# Fitting an antibody to the FAD assembly factor SdhE

A methionine sits at the end of a helix in the FAD assembly factor SdhE from Kangiella, offering a flexible, greasy side chain to an approaching partner. Here that partner is an antibody Fv, altered round by round, with each variant compared against the best design so far, called the baseline. All structures and outcomes come from computer prediction, and none is an experimental measurement.

Target sequence: MTDEQLKKLHWASRRGMLELDVVLIPYLEEEACQFDDAKSAEYATFLEQDDPDLYAWIMGYETPKPEFEGFVIAIKEFINKKIK

Starting antibody: VH: QVQLVQSGAEVKKPGASVKVSCKASGYTFLAYELSWVRQAPGQGIEWMGWIIPFFGSANYAQKVQGRVTMTTDRSTSTAYMDLRSLRSDDTAVYYCARLKQPFEVNPSSPDNIPVWGQGTTVTVSS VL: DVVMTQSPLSLPVTLGQPASISCRSSQSLLSKYGYNSLNWFQQRPGQSPRRLIYKASNRDSGVPDRFSGSGSGTDFTLKISRVEAEDVGFYYCMQHSPHSVTFGGGTKVEIK

Structure prediction before any mutation:
């Protein structure tokens, strides 16, 4: 992805909600920054989802929309890897 | 093996505070929410709140909001529940409980099976 | 806050007969994806609670198939198809939402 795309994803990852910021910002910096252009566009659409939905999906309170399931699983695996 | 080991029984007077500890072992402390509940003699179970060590954030039950503080010490894998302005109706057995792994995808995973501490009796009497 | 109301509070049963416990929540527990965040716990005298059912109808590993859960939205039921002596104790429904946990008042199951 371009530097401009990465800057936009950084801005979108900063939610102002502690639980989401602690997860989404490091995930972008360590993993999602390596996405190709197509996957970066899909990830941008994921980051456009509302904070309550993102929180509930990542915390396992609700099943994510099918198109975002892959991102939610990858983010959960990322968190588990960091804290293990 | 997964264990939650709590501090010993406490006897307090009304108006005092109590701090109960819960030392976790056998699992990744940061990965799980940890709830505090209490059970008064002959009564049901009352949830007091939880803390998620990974975030360091806590949610408190409305009934105890303003009187309770929940904290953790990551270096010792220990959670604390501090209840202030004690009243006689705070007499109960207090439990810490690992109820849910929020980052586990499979609900039937062993990581989602609840684990309870042995309980800490707190008696508040004049 | 979500309020959980159980009935009956006391349930004397005959060995080998069915038992049924009702739980009602003040708010719907149904997710937008069709599952309910409702759990059932058993507490034997002097012991910590043990989960029997999660997501309203799924048995935990090692829970006998005589235990079943049903219901959706605000009304839920735990059934024991044939009560055994080891089933004596207290039963609690519990909701676990993104921000809180609430237990029902409990139901004492005893052999008459």
């Amino acid at each position: 992805m371009t530097d401009e795309q990465l800057k936009k994803l950084h801005w979108a990852s900063r939610r102002g909600m502690l639980e989401l910021d602690v997860v989404l910002i490091p995930y972008l910096e360590e993993e999602a920054c390596q996405f190709d252009d197509a996957k970066s566009a899909e990830y941008a659409t994921f980051l456009e989802q509302d904070d309550p939905d993102l929180y509930a999906w990542i915390m396992g309170y609700e099943t994510p929309k099918p198109e975002f399931e892959g991102f939610v699983i990858a983010i959960k695996e990322f968190i588990n890897k960091k804290i293990k | 093996q997964v264990q939650l080991v709590q501090s010993g029984a406490e006897v307090k007077k009304p108006g005092a505070s109590v701090k109960v500890s819960c030392k976790a072992s056998g699992y990744t402390f940061l990965a799980y929410e940890l709830s505090w509940v209490r059970q008064a003699p002959g009564q049901g179970i009352e949830w007091m709140g939880w803390i998620i060590p990974f975030f360091g954030s806590a949610n408190y039950a409305q009934k105890v909001q303003g009187r309770v503080t929940m904290t953790t010490d990551r270096s010792t894998s220990t959670a604390y529940m501090d209840l202030r302005s004690l009243r006689s109706d705070d007499t109960a057995v207090y439990y810490c409980a690992r109820l849910k792994q929020p980052f586990e995808v499979n609900p039937s995973s062993p990581d989602n099976i609840p684990v309870w501490g042995q309980g800490t009796t707190v008696t508040v009497s004049s | 806050d979500v309020v959980m109301t159980q009935s009956p509070l006391s349930l004397p049963v005959t060995l080998g007969q069915p038992a049924s416990i009702s739980c009602r929540s003040s708010q719907s527990l149904l997710s937008k994806y069709g599952y309910n965040s409702l759990n059932w716990f058993q507490q034997r005298p002097g012991q910590s609670p043990r989960r029997l059912i999660y997501k309203a109808s799924n048995r935990d590993s090692g829970v006998p198939d005589r235990f079943s859960g049903s219901g959706s939205g605000t009304d839920f039921t735990l059934k024991i198809s044939r009560v055994e002596a080891e089933d004596v104790g207290f039963y609690y429904c519990m909701q676990h939402s993104p921000h809180s946990v609430t237990f029902g008042g409990g139901t004492k199951v005893e052999i008459k």

Numbering runs sequentially along each chain and follows no antibody convention. In the starting model, the target's Met59 is surrounded by heavy-chain Ile52, Phe55, Pro102 and Phe103. The heavy chain also covers Ile79 and Ile83, toward the target's C-terminus. The light chain faces the target's loop from Tyr61 to Thr63, and light-chain Lys32 forms a salt bridge with the target's Asp53.

## 1. Light-chain S97V and P98S

Both swaps fall in CDR-L3, where Ser97 grazes the target's Tyr61 and Pro98 rests against it. The variant is predicted to bind more weakly and is set aside.

No reliable pose emerges, so its contacts cannot be read. Serine lacks proline's nonpolar ring and backbone restraint, which may matter beside a tyrosine, but the valine could equally be responsible.

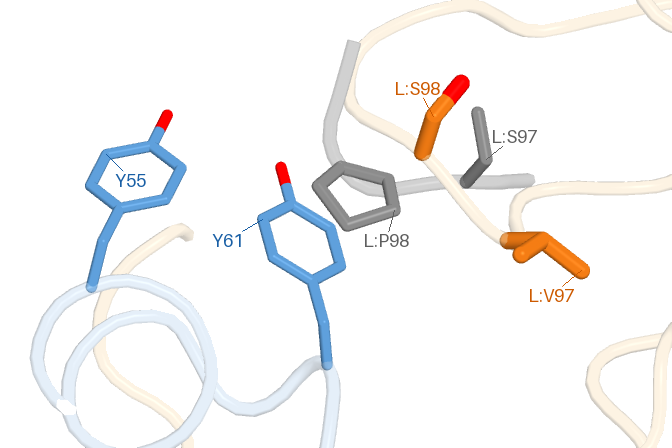
Light-chain S97V and P98S are overlaid on the earlier pose near the target's Tyr55 and Tyr61, with old side chains gray, new ones orange and target residues blue. Only one of the repeated predictions is pictured each time, with dashes for its possible hydrogen bonds; the text follows the consensus of the predictions, so the two can differ.

## 2. Heavy-chain F54H

Phe54, in CDR-H2, lies against the target's Ile79 and Ile83. With histidine here, the antibody is predicted to bind worse, and phenylalanine stays.

The model cannot place this variant with confidence. Histidine is smaller and more polar, and a likely difficulty is that isoleucine side chains offer its ring nitrogens no hydrogen-bond partner.

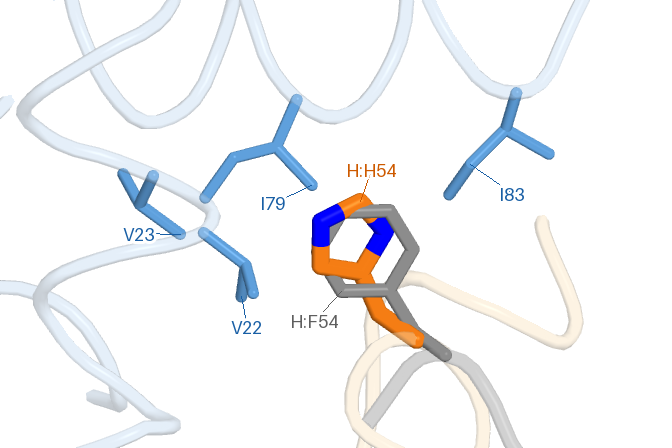
Heavy-chain F54H is shown with the target's Val22, Val23, Ile79 and Ile83.

## 3. Heavy-chain F54W

The same phenylalanine, with its contacts to Ile79 and Ile83, now becomes tryptophan. This swap is predicted to weaken binding and is dropped.

Again the pose is uncertain. Tryptophan has ample nonpolar surface, but it is bulkier and carries a polar NH. Together with the histidine result, this suggests a spot suited to a ring of phenylalanine's size with no polar atoms.

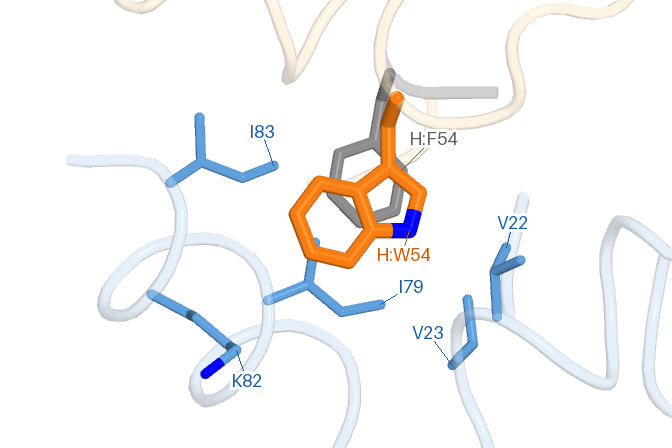
Heavy-chain F54W appears beside the target's Val22, Val23, Ile79, Lys82 and Ile83.

## 4. Heavy-chain A31K

Ala31, in CDR-H1, touches the target's Ile83. The lysine variant is predicted to bind more tightly and becomes the baseline.

Lys31 keeps the Ile83 contact and reaches the target's Asn80, lying along it and hydrogen-bonding to both its side chain and its backbone. Lysine's hydrocarbon stem and amino tip probably suit this pairing of nonpolar and polar neighbors. Elsewhere, heavy-chain Phe103 and Val105 meet the target's Asn80 and Ile73 respectively, and light-chain Tyr33 meets its Lys65.

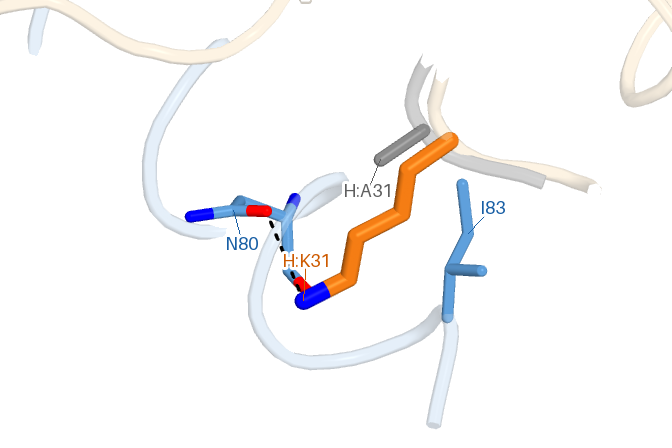
Heavy-chain A31K is shown with the target's Asn80 and Ile83.

## 5. Heavy-chain E104D

Glu104, in CDR-H3, only brushes the target's Lys76 and Asn80. Shortened to aspartate, it gives a design predicted to bind worse, so the baseline stands.

Asp104 still skims Lys76, but its neighbors Phe103 and Val105 lose their contacts with Asn80 and Ile73. Since the charge is unchanged, the cost may come from a shift in how the loop sits.

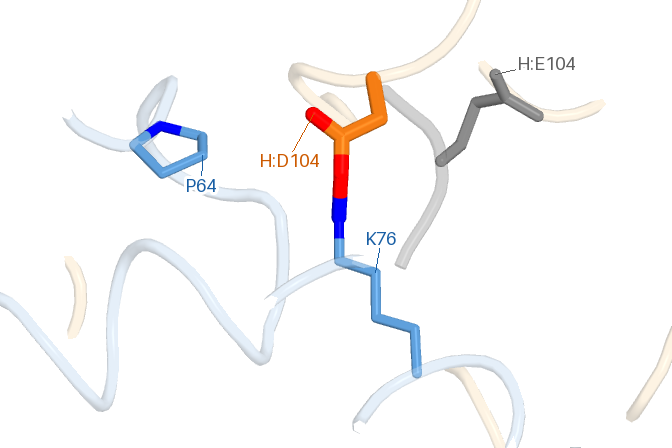
Heavy-chain E104D is drawn near the target's Pro64 and Lys76, with the old binder overlaid on the new pose.

## 6. Heavy-chain L30F

Leu30, in CDR-H1, leans on the target's Ile83. The phenylalanine version is predicted to bind more weakly and is not kept.

Phe30 still touches Ile83, but other heavy-chain packing falls away: Lys31 against Asn80, Trp50 against Tyr61 and Phe55 against Val23. The larger ring may nudge the whole domain out of its fit.

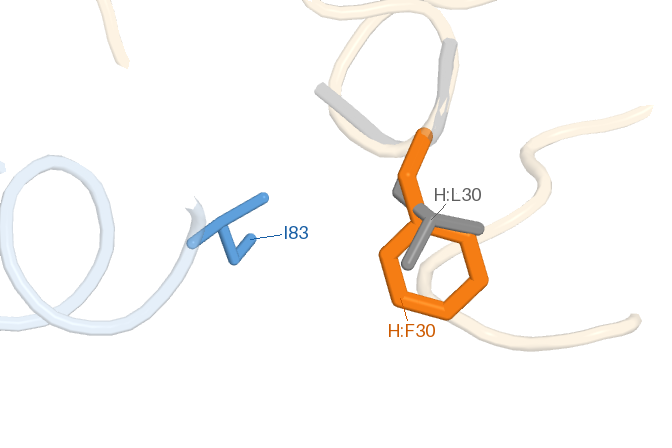
Heavy-chain L30F is shown next to the target's Ile83.

## 7. Light-chain Y35N and P98L

Tyr35, in CDR-L1, hydrogen-bonds to the target's backbone from Tyr61 to Thr63 and lies against Glu62 and Thr63. Pro98 contacts Tyr61. Together the swaps are predicted to tighten binding, and both enter the baseline.

Asn35 hydrogen-bonds to Thr63, while Leu98 maintains contact with Tyr61. Light-chain Tyr33 moves from the target's Thr63 and Pro64 to Glu62, and light-chain His96 eases off Tyr61. Heavy-chain Lys100 gains a hydrogen bond to the backbone of Met59. A smaller residue at position 35 may let the target's loop settle differently, although this round cannot separate the swaps.

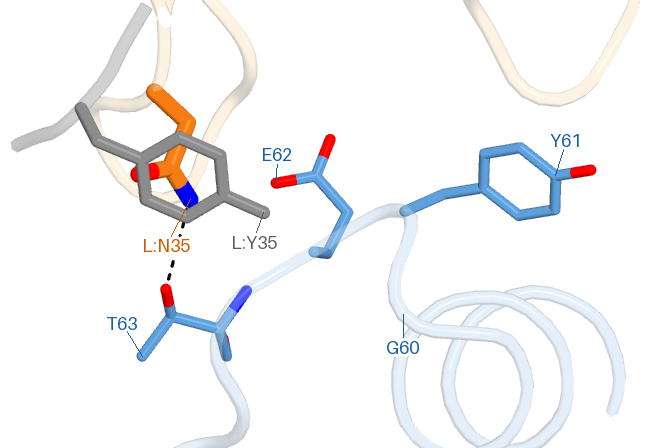
Light-chain Y35N is shown with the target's Gly60, Tyr61, Glu62 and Thr63.

## 8. Light-chain Y33G and S97R

Tyr33, in CDR-L1, now hydrogen-bonds to the target's Asp53 and lies against Trp57 and Glu62, while Ser97 has only a glancing contact with Tyr61. Predicted binding is worse with this pair, and neither swap is retained.

Gly33 makes a backbone hydrogen bond with Thr63, Asn35 packs against that threonine, and Arg97 forms a salt bridge with Glu62. However, the tyrosine's contacts vanish. Heavy-chain Leu30 also leaves Ile83, and heavy-chain Lys31 and Lys100 lose their bonds to the target's backbone. The new polar contacts apparently fail to offset these losses, though either swap could be at fault.

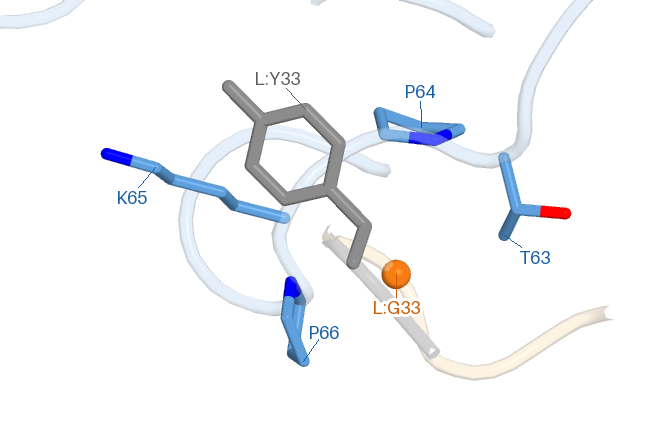
Light-chain Y33G is drawn with the target's Thr63, Pro64, Lys65 and Pro66, with the old binder overlaid on the new pose.

## 9. Light-chain Y33F

This swap removes only the hydroxyl from Tyr33, which touches the target's Asp53, Trp57 and Glu62. The variant is predicted to bind about as well as the baseline, which keeps its tyrosine.

Phe33 lies against the same residues without the hydrogen bond to Asp53. That bond thus seems dispensable, and the ring probably supplies most of what this position contributes.

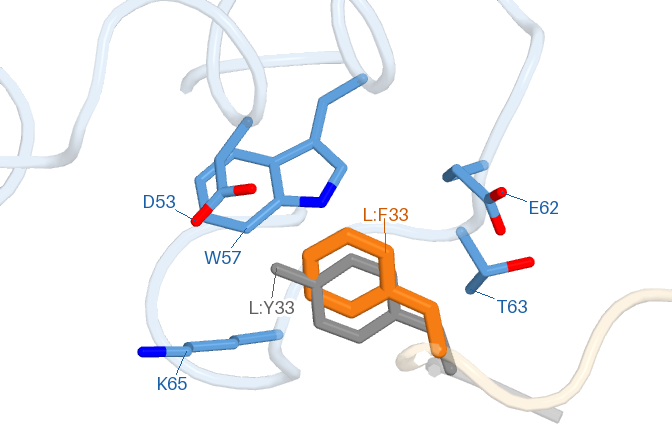
Light-chain Y33F appears among the target's Asp53, Trp57, Glu62, Thr63 and Lys65.

## 10. Heavy-chain F103H and light-chain H96F

Heavy-chain Phe103, in CDR-H3, nestles among the target's Met59, Ile79, Asn80 and Ile83. Light-chain His96, in CDR-L3, makes scant contact with Tyr61. The variant is predicted to bind far more weakly and is discarded.

It yields no dependable pose. Putting a polar ring into Phe103's largely hydrophobic surroundings is a plausible cause, but added bulk at position 96 cannot be excluded.

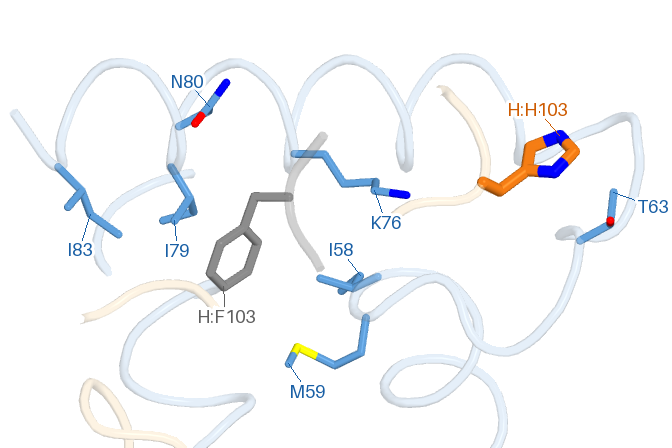
Heavy-chain F103H is overlaid on the earlier pose, near the target's Ile58, Met59, Ile79, Asn80 and Ile83.

## 11. Light-chain L98V

Leu98 sits against the target's Tyr61. Valine leaves predicted binding essentially unchanged, so leucine remains.

Val98 touches both Tyr55 and Tyr61, while heavy-chain Glu33 loses a hydrogen bond to Tyr61. These changes may offset each other, or either aliphatic side chain may simply cover the tyrosine adequately.

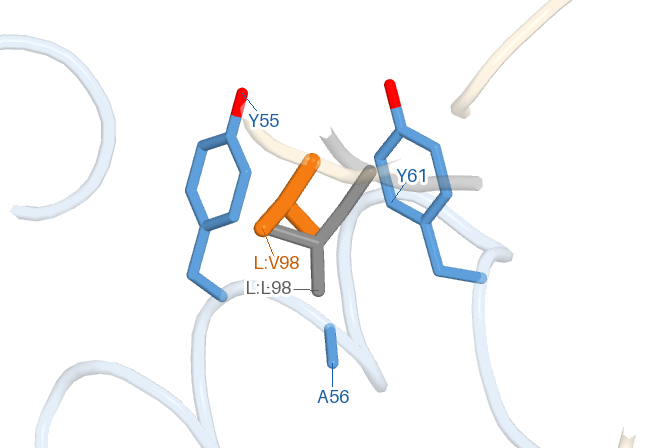
Light-chain L98V is shown with the target's Tyr55, Ala56 and Tyr61.

## 12. Heavy-chain P102V

Pro102, in CDR-H3, contacts the target's Met59. With valine in its place, the antibody is predicted to bind far more tightly, and this becomes the baseline.

Val102 also contacts Met59, so the visible differences lie elsewhere. Heavy-chain Phe103 extends to the target's Val23 and Ile58, and heavy-chain Thr28 meets Lys84. The heavy chain gives up contacts between Leu30 and Ile83, Glu33 and Tyr61, and Phe55 and Val23. Removing proline's backbone constraint probably lets Phe103 seat more fully in the hydrophobic patch, while valine keeps the methionine covered.

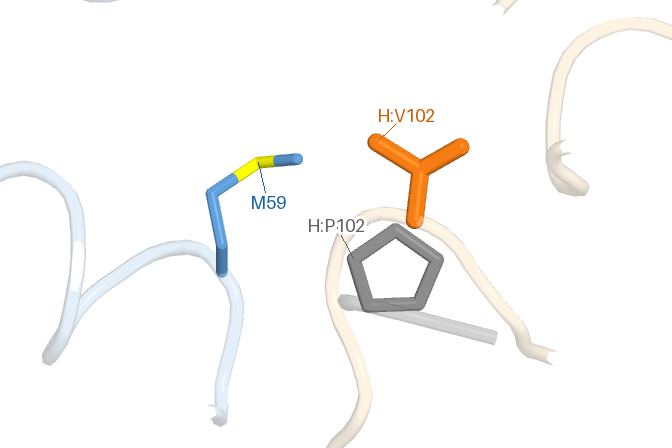
Heavy-chain P102V is shown against the target's Met59.

## 13. Light-chain L98P

Leu98 now touches the target's Tyr55 and Tyr61, and this swap restores the original proline. The result is predicted to bind better and is adopted as the baseline.

Pro98 touches only Tyr61. Hydrogen bonds appear between the backbones of heavy-chain Glu104 and the target's Met59, and between light-chain Tyr33 and the target's Trp57. Proline may hold CDR-L3 in a helpful shape. The result also hints that Y35N drove the gain in round 7, although the background has since changed.

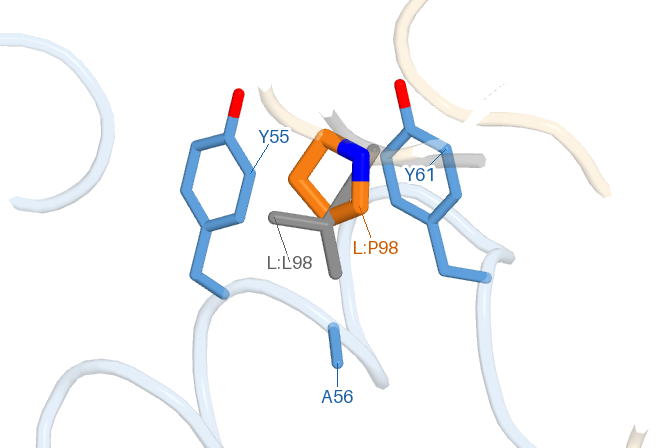
Light-chain L98P appears with the target's Tyr55, Ala56 and Tyr61.

## 14. Heavy-chain L30V

Leu30 by now makes only faint contact with the target's Ile83 and Lys84. Binding is predicted to be weaker with valine, and the swap is rejected.

Val30 just grazes Ile83. Heavy-chain Thr28 leaves Lys84, heavy-chain Gln101 loses a hydrogen bond to Asn80, and the positive charge of heavy-chain Lys31 comes close to that of Lys84. Since both larger and smaller replacements fare worse, leucine may serve mainly to position its neighbors.

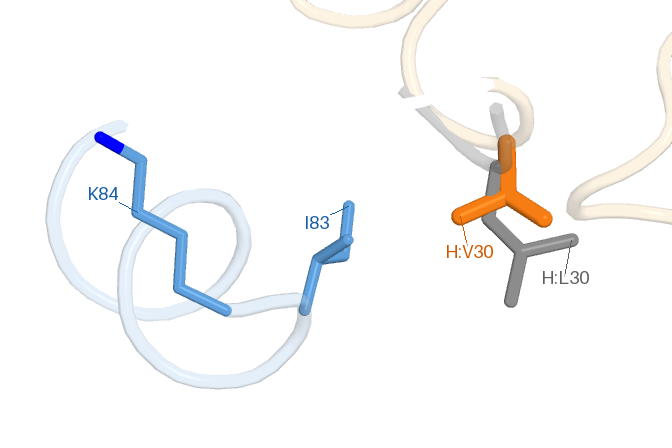
Heavy-chain L30V is shown with the target's Ile83 and Lys84.

## 15. Heavy-chain E104P

Glu104 uses its backbone to hydrogen-bond with the target's Lys76 and with the backbone of Met59. The proline variant is predicted to bind much as before, and the baseline is unchanged.

Lacking a backbone NH, Pro104 loses the bond to Met59, but it rests against Met59 and Gly60 and keeps the bond to Lys76. Heavy-chain Phe103 also reaches Lys76, while heavy-chain Gln101 and light-chain Tyr33 lose their bonds to Asn80 and Trp57. New packing seems to balance lost hydrogen bonds, and the negative charge appears unnecessary.

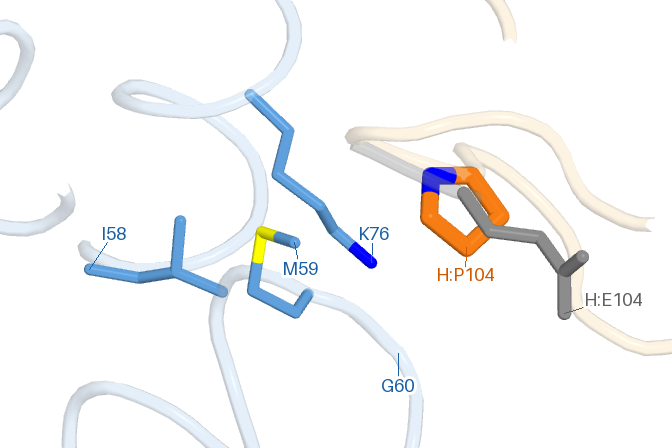
Heavy-chain E104P is drawn with the target's Ile58, Met59, Gly60 and Lys76.

## The resulting design

The best design is the baseline from round 13, carrying heavy-chain A31K and P102V and light-chain Y35N. Its interface is modelled with confidence, and it is predicted to bind far more tightly than the starting antibody.

Final antibody: VH: QVQLVQSGAEVKKPGASVKVSCKASGYTFLKYELSWVRQAPGQGIEWMGWIIPFFGSANYAQKVQGRVTMTTDRSTSTAYMDLRSLRSDDTAVYYCARLKQVFEVNPSSPDNIPVWGQGTTVTVSS VL: DVVMTQSPLSLPVTLGQPASISCRSSQSLLSKYGNNSLNWFQQRPGQSPRRLIYKASNRDSGVPDRFSGSGSGTDFTLKISRVEAEDVGFYYCMQHSPHSVTFGGGTKVEIK

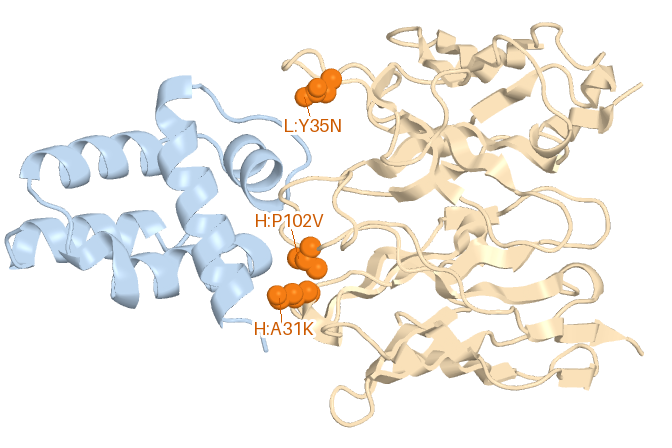
The whole final complex shows the target in pale blue and the binder in pale orange, with side chains that differ from the start as orange spheres.

## What this target wants

The predictions favor nonpolar cover for the target's Val22, Val23, Ile58, Met59, Ile79 and Ile83. Heavy-chain phenylalanines at 54, 55 and 103 provide it, with valine preferred to proline at 102. Around this patch, heavy-chain Lys31 and Gln101 hydrogen-bond to Asn80, while Lys100 and the backbone at 104 engage the backbone of Met59.

On the light chain, the favored arrangement has an aromatic ring at 33 against the target's Trp57 and Glu62, and proline at 98 against Tyr61. A small polar residue at 35 bonds to Glu62, and Lys32 pairs with Asp53.

The predictions argue against histidine or tryptophan at heavy-chain 54, phenylalanine or valine at heavy-chain 30, and aspartate at heavy-chain 104. Replacing heavy-chain Phe103 with a polar ring and stripping the ring from light-chain 33 also look risky, though each was tested only alongside another swap.